# Antibody side chains at a thioredoxin interface

The target is thioredoxin from Eubacteriales.

Target sequence: MAKIVSTEEFREEIKNGVTLVDFFATWCGPCKMLAPVLEELATEMEGKAKIIKVDIDESAELADEFRISSVPTMMIFKDGKQEDMMVGFLPKDRIKETLEAHV

Starting antibody Fv, numbered sequentially along each chain: VH: QVQLVQSGAEVKKPGSSVKVSCKASGGIFSYSDISWVRQAPGQGLEYLGWIFPLYDETKYNEKFKGRVTITADKSTSTAYMELSSLRSEDTAVYYCARDSDDPYTYTPLEYWGQGTMVTVSS VL: DVVMTQSPLSLPVTLGQPASISCRSSQSLGQNSANIHLYWFQQRPGQSPRRLIYKLSNRDSGVPDRFSGSGSGTDFTLKISRVEAEDVGVYYCMQILKGLFTFGQGTKLEIK

Here is the predicted structure of the unmutated complex.
């Protein structure tokens, strides 16, 4: 499942392996559309990559650090290093293709 | 072009309910929040809540706890706000507003309806 | 809830002169201007509100460049560099933290 994480959990979760991070807000329509897409993707990517979510209202310091200027924004981390970024709503297969390129 | 057309003015007695409609045209109705905002005569703007029509997800201002219900009918592209147990203090113009439907840049309250006057008097 | 406090509440301005409206939030809305969700609305007499500024400083389409927004933390400002007759109305700031939208009290701008 795509877990919503705190700032501290974010730091731990991105340290190892491939992690997709969805920066979102609860009031954001496209973010709401993306949520079930990421739940399906988390199931399909089990054992290959992690999928986590960061609420920009709860973790404003992360939104500032990564210069998040619109939501949703998805970032791919590999072993703690940012490798890729996608902005806005995308269908599952597009996100999966990009994520698998880093696995 | 997005347009929001609201139902006509209402006169209600204390203790009754009112249901205001907001018909949207332009854009894709299901993909953007519809919010409700009211303005008492001579007063400022007060937020009531929103609905995301695709999933019927709602959020309400706690001030109106249990008195406000926001719904949407995707087949008619219409949102509704119902306020129950009306008091004279609920006399106001009620506006619906819609968020942008830009999939890359989301911004709230870009489009506004013309407003619906609700008068509560005994 | 986040309380938004505007000052002044009444702002008489001479035509062609600058105007400035302050908005203060009861809690920080952030320090990075690209990620501050502070909004300004104009309501002309007898009309629905109209959004002027989104996300702190971005003008909506059709809004003249004499309008500008700025600020950070808890302190925000809407400026009008040269007031025109059409600018008469009430101006509201708004925040959206956690999807709980709250408005300032409004600032009534009038030509004196």
């Amino acid at each position: 499942m795509a877990k919503i994480v705190s700032t501290e959990e974010f730091r731990e979760e991105i340290k190892n392996g491939v992690t997709l991070v969805d920066f979102f807000a609860t009031w954001c329509g496209p973010c709401k559309m993306l949520a079930p897409v990421l739940e399906e993707l988390a199931t399909e990517m089990e054992g290959k990559a992690k999928i986590i979510k960061v609420d920009i209202d709860e973790s404003a310091e992360l939104a500032d650090e990564f210069r998040i200027s619109s939501v949703p924004t998805m970032m791919i981390f590999k072993d703690g290093k940012q490798e890729d970024m996608m902005v806005g709503f995308l269908p599952k297969d597009r996100i999966k293709e990009t994520l698998e390129a880093h696995v | 072009q997005v347009q929001l057309v609201q139902s006509g003015a209402e006169v209600k007695k204390p203790g009754s309910s009112v249901k205001v409609s907001c018909k949207a045209s332009g854009g894709i109705f299901s993909y953007s929040d519809i919010s409700w905002v009211r303005q008492a005569p001579g007063q400022g703007l007060e937020y009531l809540g929103w609905i995301f029509p695709l999933y019927d997800e709602t959020k309400y201002n706690e001030k109106f706890k249990g008195r406000v219900t926001i719904t949407a009918d995707k087949s008619t592209s219409t949102a509704y706000m119902e306020l129950s147990s009306l008091r004279s203090e609920d006399t106001a113009v009620y506006y619906c507003a819609r968020d942008s439907d830009d999939p890359y840049t989301y911004t709230p309250l870009e489009y506004w309806g013309q407003g619906t006057m609700v008068t509560v008097s005994s | 809830d986040v309380v938004m406090t505007q000052s002044p509440l009444s702002l008489p301005v001479t035509l062609g002169q600058p105007a400035s409206i302050s908005c203060r939030s009861s809690q920080s809305l952030g320090q990075n201007s690209a990620n501050i969700h502070l909004y300004w609305f104009q309501q002309r007499p007898g009309q629905s509100p109209r959004r002027l500024i989104y996300k702190l400083s971005n003008r909506d389409s059709g809004v003249p460049d004499r309008f500008s927004g700025s600020g950070s933390g808890t302190d925000f400002t809407l400026k009008i560099s040269r007031v025109e007759a059409e600018d008469v109305g009430v101006y509201y700031c708004m925040q959206i933290l956690k999807g709980l939208f709250t408005f300032g009290q409004g600032t009534k701008l009038e030509i004196k």

All structures and outcomes here are computed, with no binding measurements behind them.

## Design 1

Q: VH Y106 lies against target W27, C28, G29 and P30 and hydrogen-bonds to the W27 backbone. What does VH Y106R do?

A: It comes out far behind in the prediction, so the starting design remains the reference. The complex cannot be modelled reliably. A flexible, charged arginine is plausibly a poor substitute for a ring on this largely nonpolar patch.

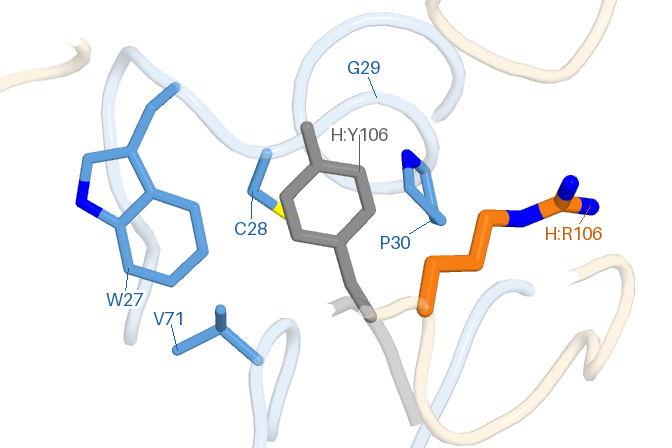
VH Y106R beside target W27, C28, G29 and P30, with the old side chain gray, the new one orange and target residues blue. Each close-up shows one of several predicted models, with close polar atoms joined by dashes; the text counts only contacts that most of the models share.

## Design 2

Q: VL Q31 only grazes target D64. How does VL Q31D fare?

A: The prediction is essentially unchanged, and the reference stays. VL D31 makes no lasting target contact, which may explain why an acid is tolerated here.

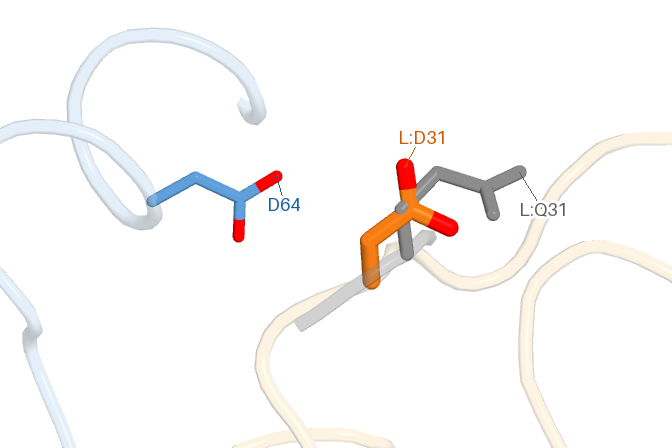
VL Q31D with target D64.

## Design 3

Q: VH Y55 rests on target M33 and P36, and VL H37 on target W27. VL K98 touches target D57, hydrogen-bonds to it through its own backbone, and forms a salt bridge with target E58. What follows from VH Y55S with VL H37L/K98N?

A: The combination is computed to be strongly unfavorable and is dropped. No dependable binding geometry emerges. Three contact points change together, so the loss cannot be assigned to any one.

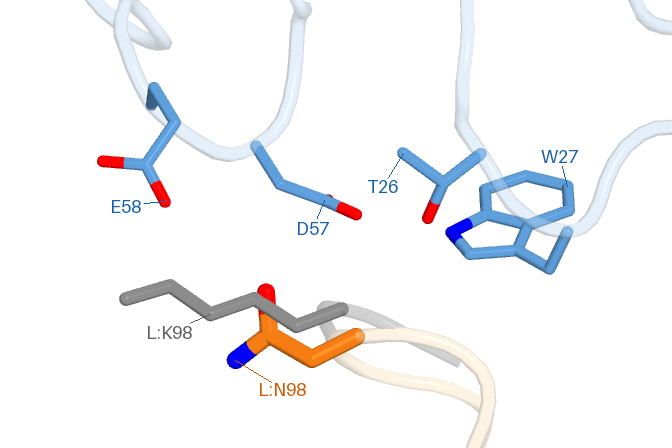
VL K98N with target T26, W27, D57 and E58.

## Design 4

Q: VH Y106 covers target W27 through P30 and bonds to the W27 backbone. What is the effect of VH Y106L?

A: It is expected to reduce affinity sharply, and the reference keeps tyrosine. The binder's placement becomes uncertain. Hydrophobicity alone seems insufficient in this background, perhaps because leucine lacks both the broad ring and the hydroxyl.

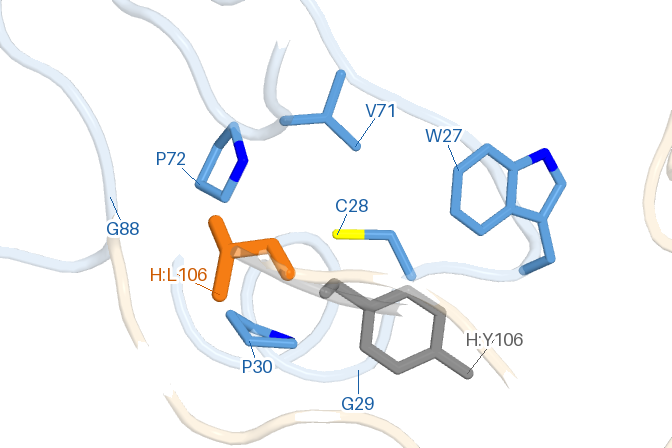
VH Y106L among target W27 through P30, V71, P72 and G88.

## Design 5

Q: VH Y31 leans on target M33, while VL G99 brushes target T26, W27 and D57. What happens with VH Y31N and VL G99I?

A: The pair is expected to hurt badly and is not kept. Without a trustworthy model of the complex, the cause is open: asparagine may cover the target methionine poorly, or isoleucine may crowd a space that suits glycine.

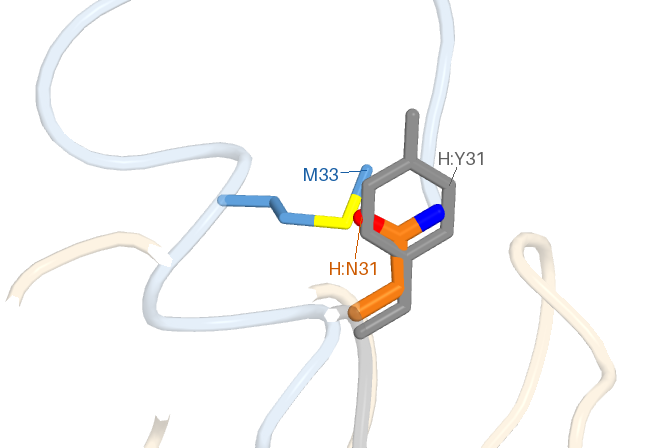
VH Y31N with target M33.

## Design 6

Q: VH P103 makes only glancing contact with target G88 and F89. How does VH P103I compare?

A: It comes out about level in the prediction, so proline stays. The isoleucine reaches target P30, but this nonpolar contact apparently brings no net gain.

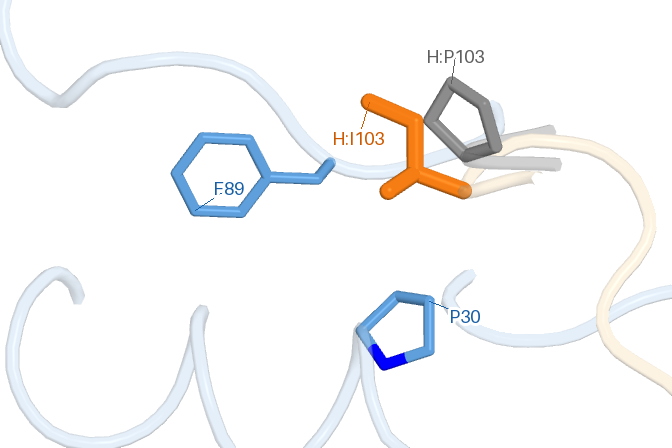
VH P103I with target P30 and F89.

## Design 7

Q: VH Y106 spans target W27 through P30, VL N35 skims target I56, A63, D64 and I68, and VL K98 engages target D57 and E58. What comes of VH Y106I with VL N35W/K98Y?

A: The set is computed to be roughly neutral, and the reference stands. VH I106 retains only target P30, and VL Y98 keeps the target D57 contacts without the salt bridge. VL W35 settles against target I68 and S69, and VL A34 also reaches S69. These gains may offset the losses, though no change is tested alone.

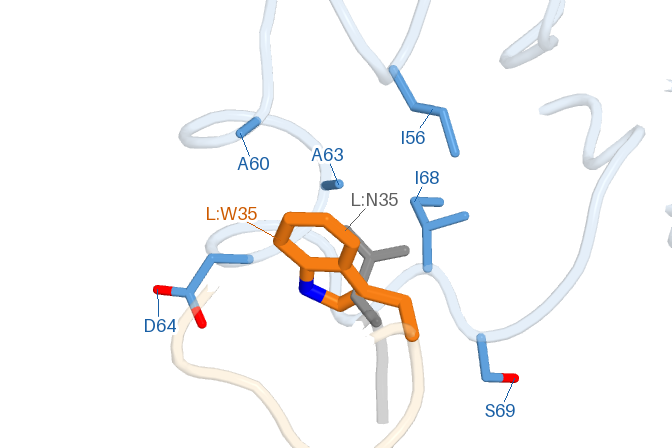
VL N35W near target I56, A63, D64, I68 and S69.

## Design 8

Q: VH D102 sits in CDR-H3 without any persistent target contact. What does VH D102S do?

A: Predicted binding stays about the same, and the change is not adopted. Serine also makes no regular contact, so this side chain probably contributes little to the interface.

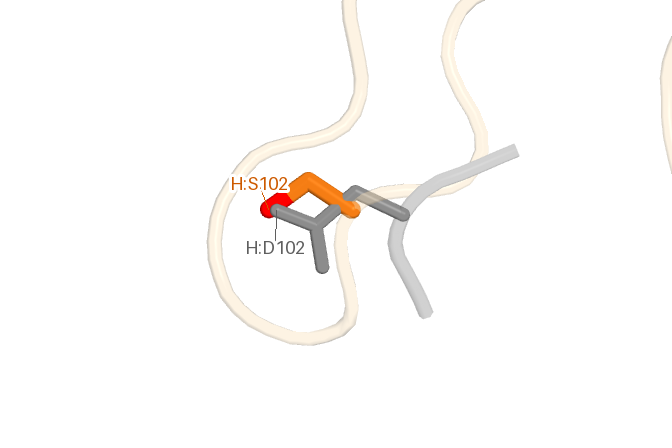
VH D102S, with no target residue near enough to draw.

## Design 9

Q: VH D33 forms a salt bridge with target K32, and VL G99 lightly touches target T26, W27 and D57. How does VH D33M with VL G99L fare?

A: It falls far behind in the prediction and is discarded, with no reliable bound arrangement. Both designs that enlarge VL G99 do badly, which suggests crowding. Each carries a second change, however, and here methionine may be ill suited to a polar site.

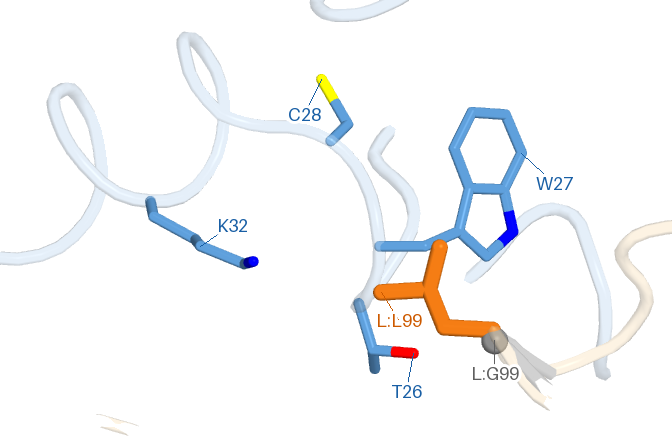
VL G99L laid onto the reference's pose, near target T26, W27, C28 and K32.

## Design 10

Q: VH D33 pairs with the charge of target K32, and VL N32 rests against target D64. What is the effect of VH D33N with VL N32F?

A: The pair is expected to enhance affinity greatly and becomes the reference. VH N33 hydrogen-bonds to the target W27 backbone, while VH E57 takes over the salt bridge to target K32. VL F32 spreads across target D64, R67, I68 and S69, and its backbone bonds to D64. VH Y55 loses target M33 and P36. The broad ring and the rearranged polar contacts could each contribute, but their shares cannot be separated.

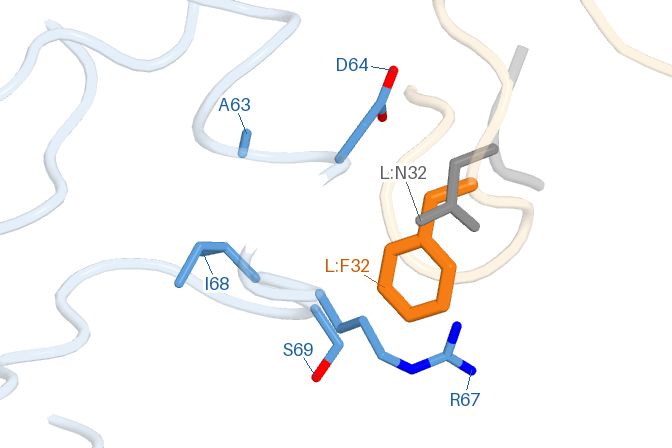
VL N32F with target A63, D64, R67, I68 and S69.

## Design 11

Q: In the new reference, VH Y104 lies on target V87 and G88, and VH Y106 on target W27 through P30. What follows from VH Y104V/Y106M?

A: It is computed to be unfavorable, so both tyrosines stay. VH V104 only grazes target S70, V71, V87 and G88, while VH M106 keeps target W27, C28 and P30 but loses G29. Removing two rings probably loosens the fit of CDR-H3.

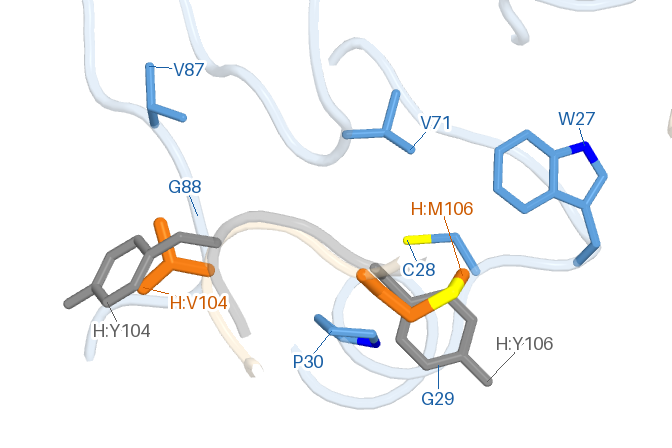
VH Y104V/Y106M with target W27 through P30, V71, V87 and G88.

## Design 12

Q: VH W50 contacts target K32, VL F32 covers target D64 and R67 through S69, and VL A34 touches target S69. What happens with VH W50R and VL F32P/A34L?

A: The trio is expected to hurt and is set aside. VH R50 lies against target W27, VL P32 has no sustained contact, and VL L34 just skims target R67 and S69. Proline lacks both an aromatic surface and a backbone NH, a plausible cause, although the other changes may share responsibility.

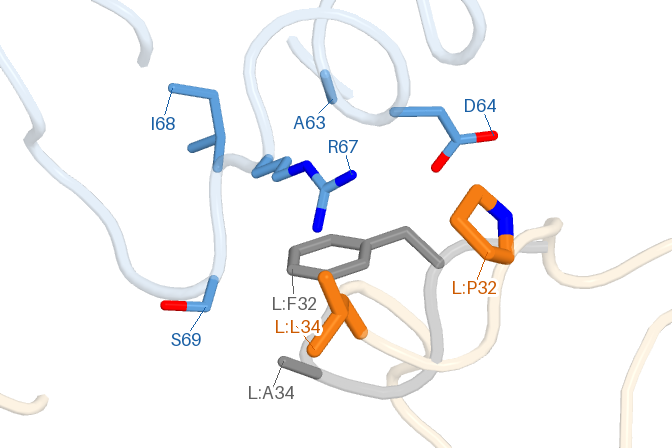
VL F32P/A34L with target A63, D64, R67, I68 and S69.

## Design 13

Q: VL F32 lies across target D64, R67, I68 and S69, with its backbone bonded to D64. How does VL F32Y compare?

A: The two are about even in the prediction, and phenylalanine stays. Tyrosine reproduces the same contacts, suggesting that the shared ring suffices and the hydroxyl adds little.

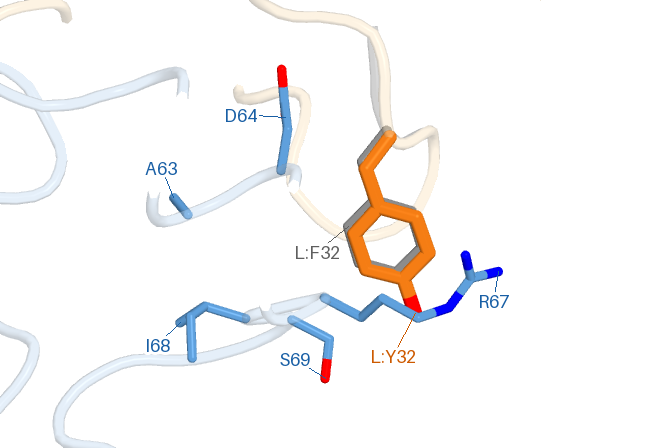
VL F32Y with target A63, D64, R67, I68 and S69.

## Design 14

Q: VL H37 sits against target W27. What does VL H37K do?

A: It is computed to be favorable and is carried into the reference. VL K37 forms a salt bridge with target D57, so lysine's reach and positive charge likely suit this acidic spot. Nearby contacts shift too: VL S33 gains backbone and side-chain hydrogen bonds to target D64, VL I36 replaces VL N35 on target I68, and VL A34 leaves target S69.

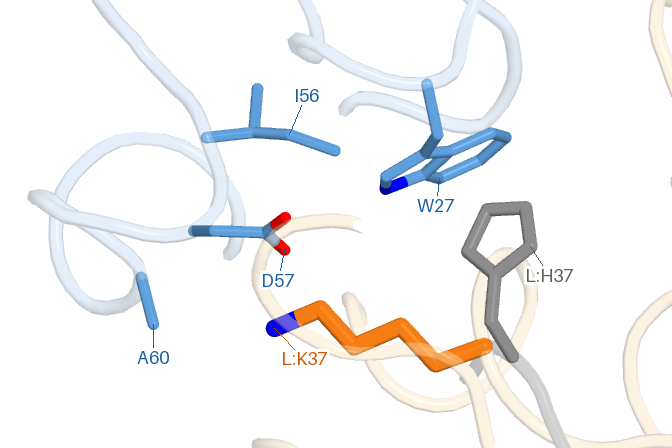
VL H37K with target W27, I56, D57 and A60.

## Design 15

Q: VH T105 has no consistent target contact. The backbones of VL Q31 and S33 bond to target D64, and S33 also offers it a side-chain hydrogen bond and touches target A63. What comes of VH T105S with VL Q31D/S33L?

A: It comes out ahead in the prediction and becomes the reference. VL L33 keeps its backbone bond and nestles against target I56, A60 and A63. VL D31 also keeps its bond, though it brings a like charge near target D64, and VH S105 stays clear of the target. VL I36 gains target S70, while VH E57, VH Y106 and VL F32 lose packing against target K32, G29 and I68, respectively. Leucine on a nonpolar patch is an attractive explanation, but no design isolates it.

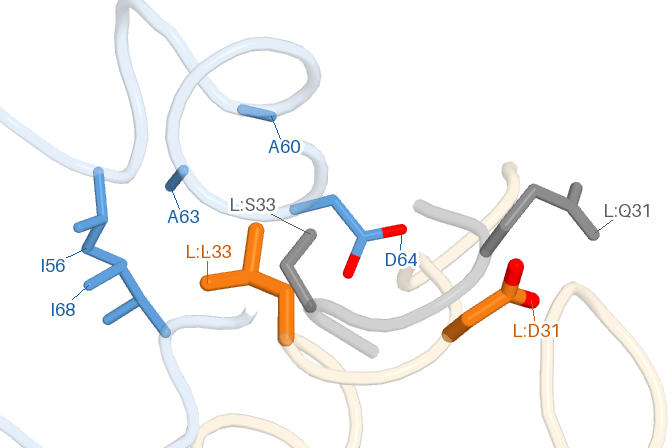
VL Q31D/S33L with target I56, A60, A63, D64 and I68.

## What the predictions favor

Design 15 is the best overall, far ahead of the start in the prediction and with a confidently modelled interface. It carries VH D33N/T105S and VL Q31D/N32F/S33L/H37K.

Final sequences: VH: QVQLVQSGAEVKKPGSSVKVSCKASGGIFSYSNISWVRQAPGQGLEYLGWIFPLYDETKYNEKFKGRVTITADKSTSTAYMELSSLRSEDTAVYYCARDSDDPYSYTPLEYWGQGTMVTVSS VL: DVVMTQSPLSLPVTLGQPASISCRSSQSLGDFLANIKLYWFQQRPGQSPRRLIYKLSNRDSGVPDRFSGSGSGTDFTLKISRVEAEDVGVYYCMQILKGLFTFGQGTKLEIK

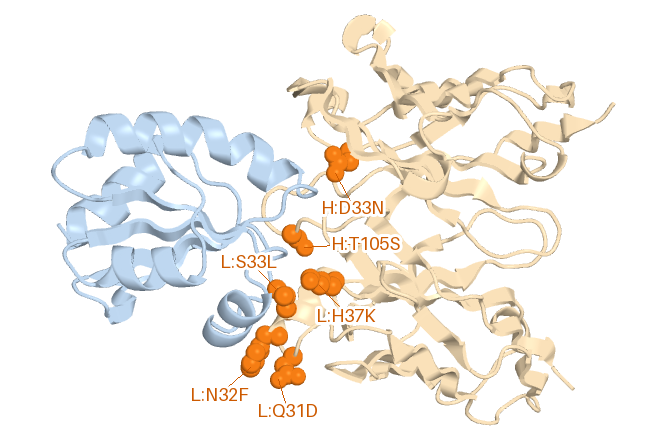
The final complex, with the target pale blue, the binder pale orange and side chains that differ from the start as orange spheres.

Around target W27 through P30, the predictions favor aromatic and nonpolar cover. VH Y106 supplies a ring and a hydrogen bond, while VH W50, VL I36 and VL I96 also contact the target tryptophan, and polar VH N33 bonds to its backbone.

Along the target helix bearing A60, A63 and D64, they favor a closely fitted CDR-L1, with backbone hydrogen bonds to D64, phenylalanine or tyrosine at VL 32, and probably leucine at VL 33. Complementary charges complete the modelled interface: VL K37 meets target D57, VL K98 meets target E58, and VH E57 meets target K32.

The predictions argue most directly against arginine or leucine at VH 106. Bulky residues at VL 99, proline at VL 32 and removal of the rings at both VH 104 and 106 also look risky, though that evidence comes from combined changes. The single changes at VH 102, VH 103 and VL 31 make little predicted difference.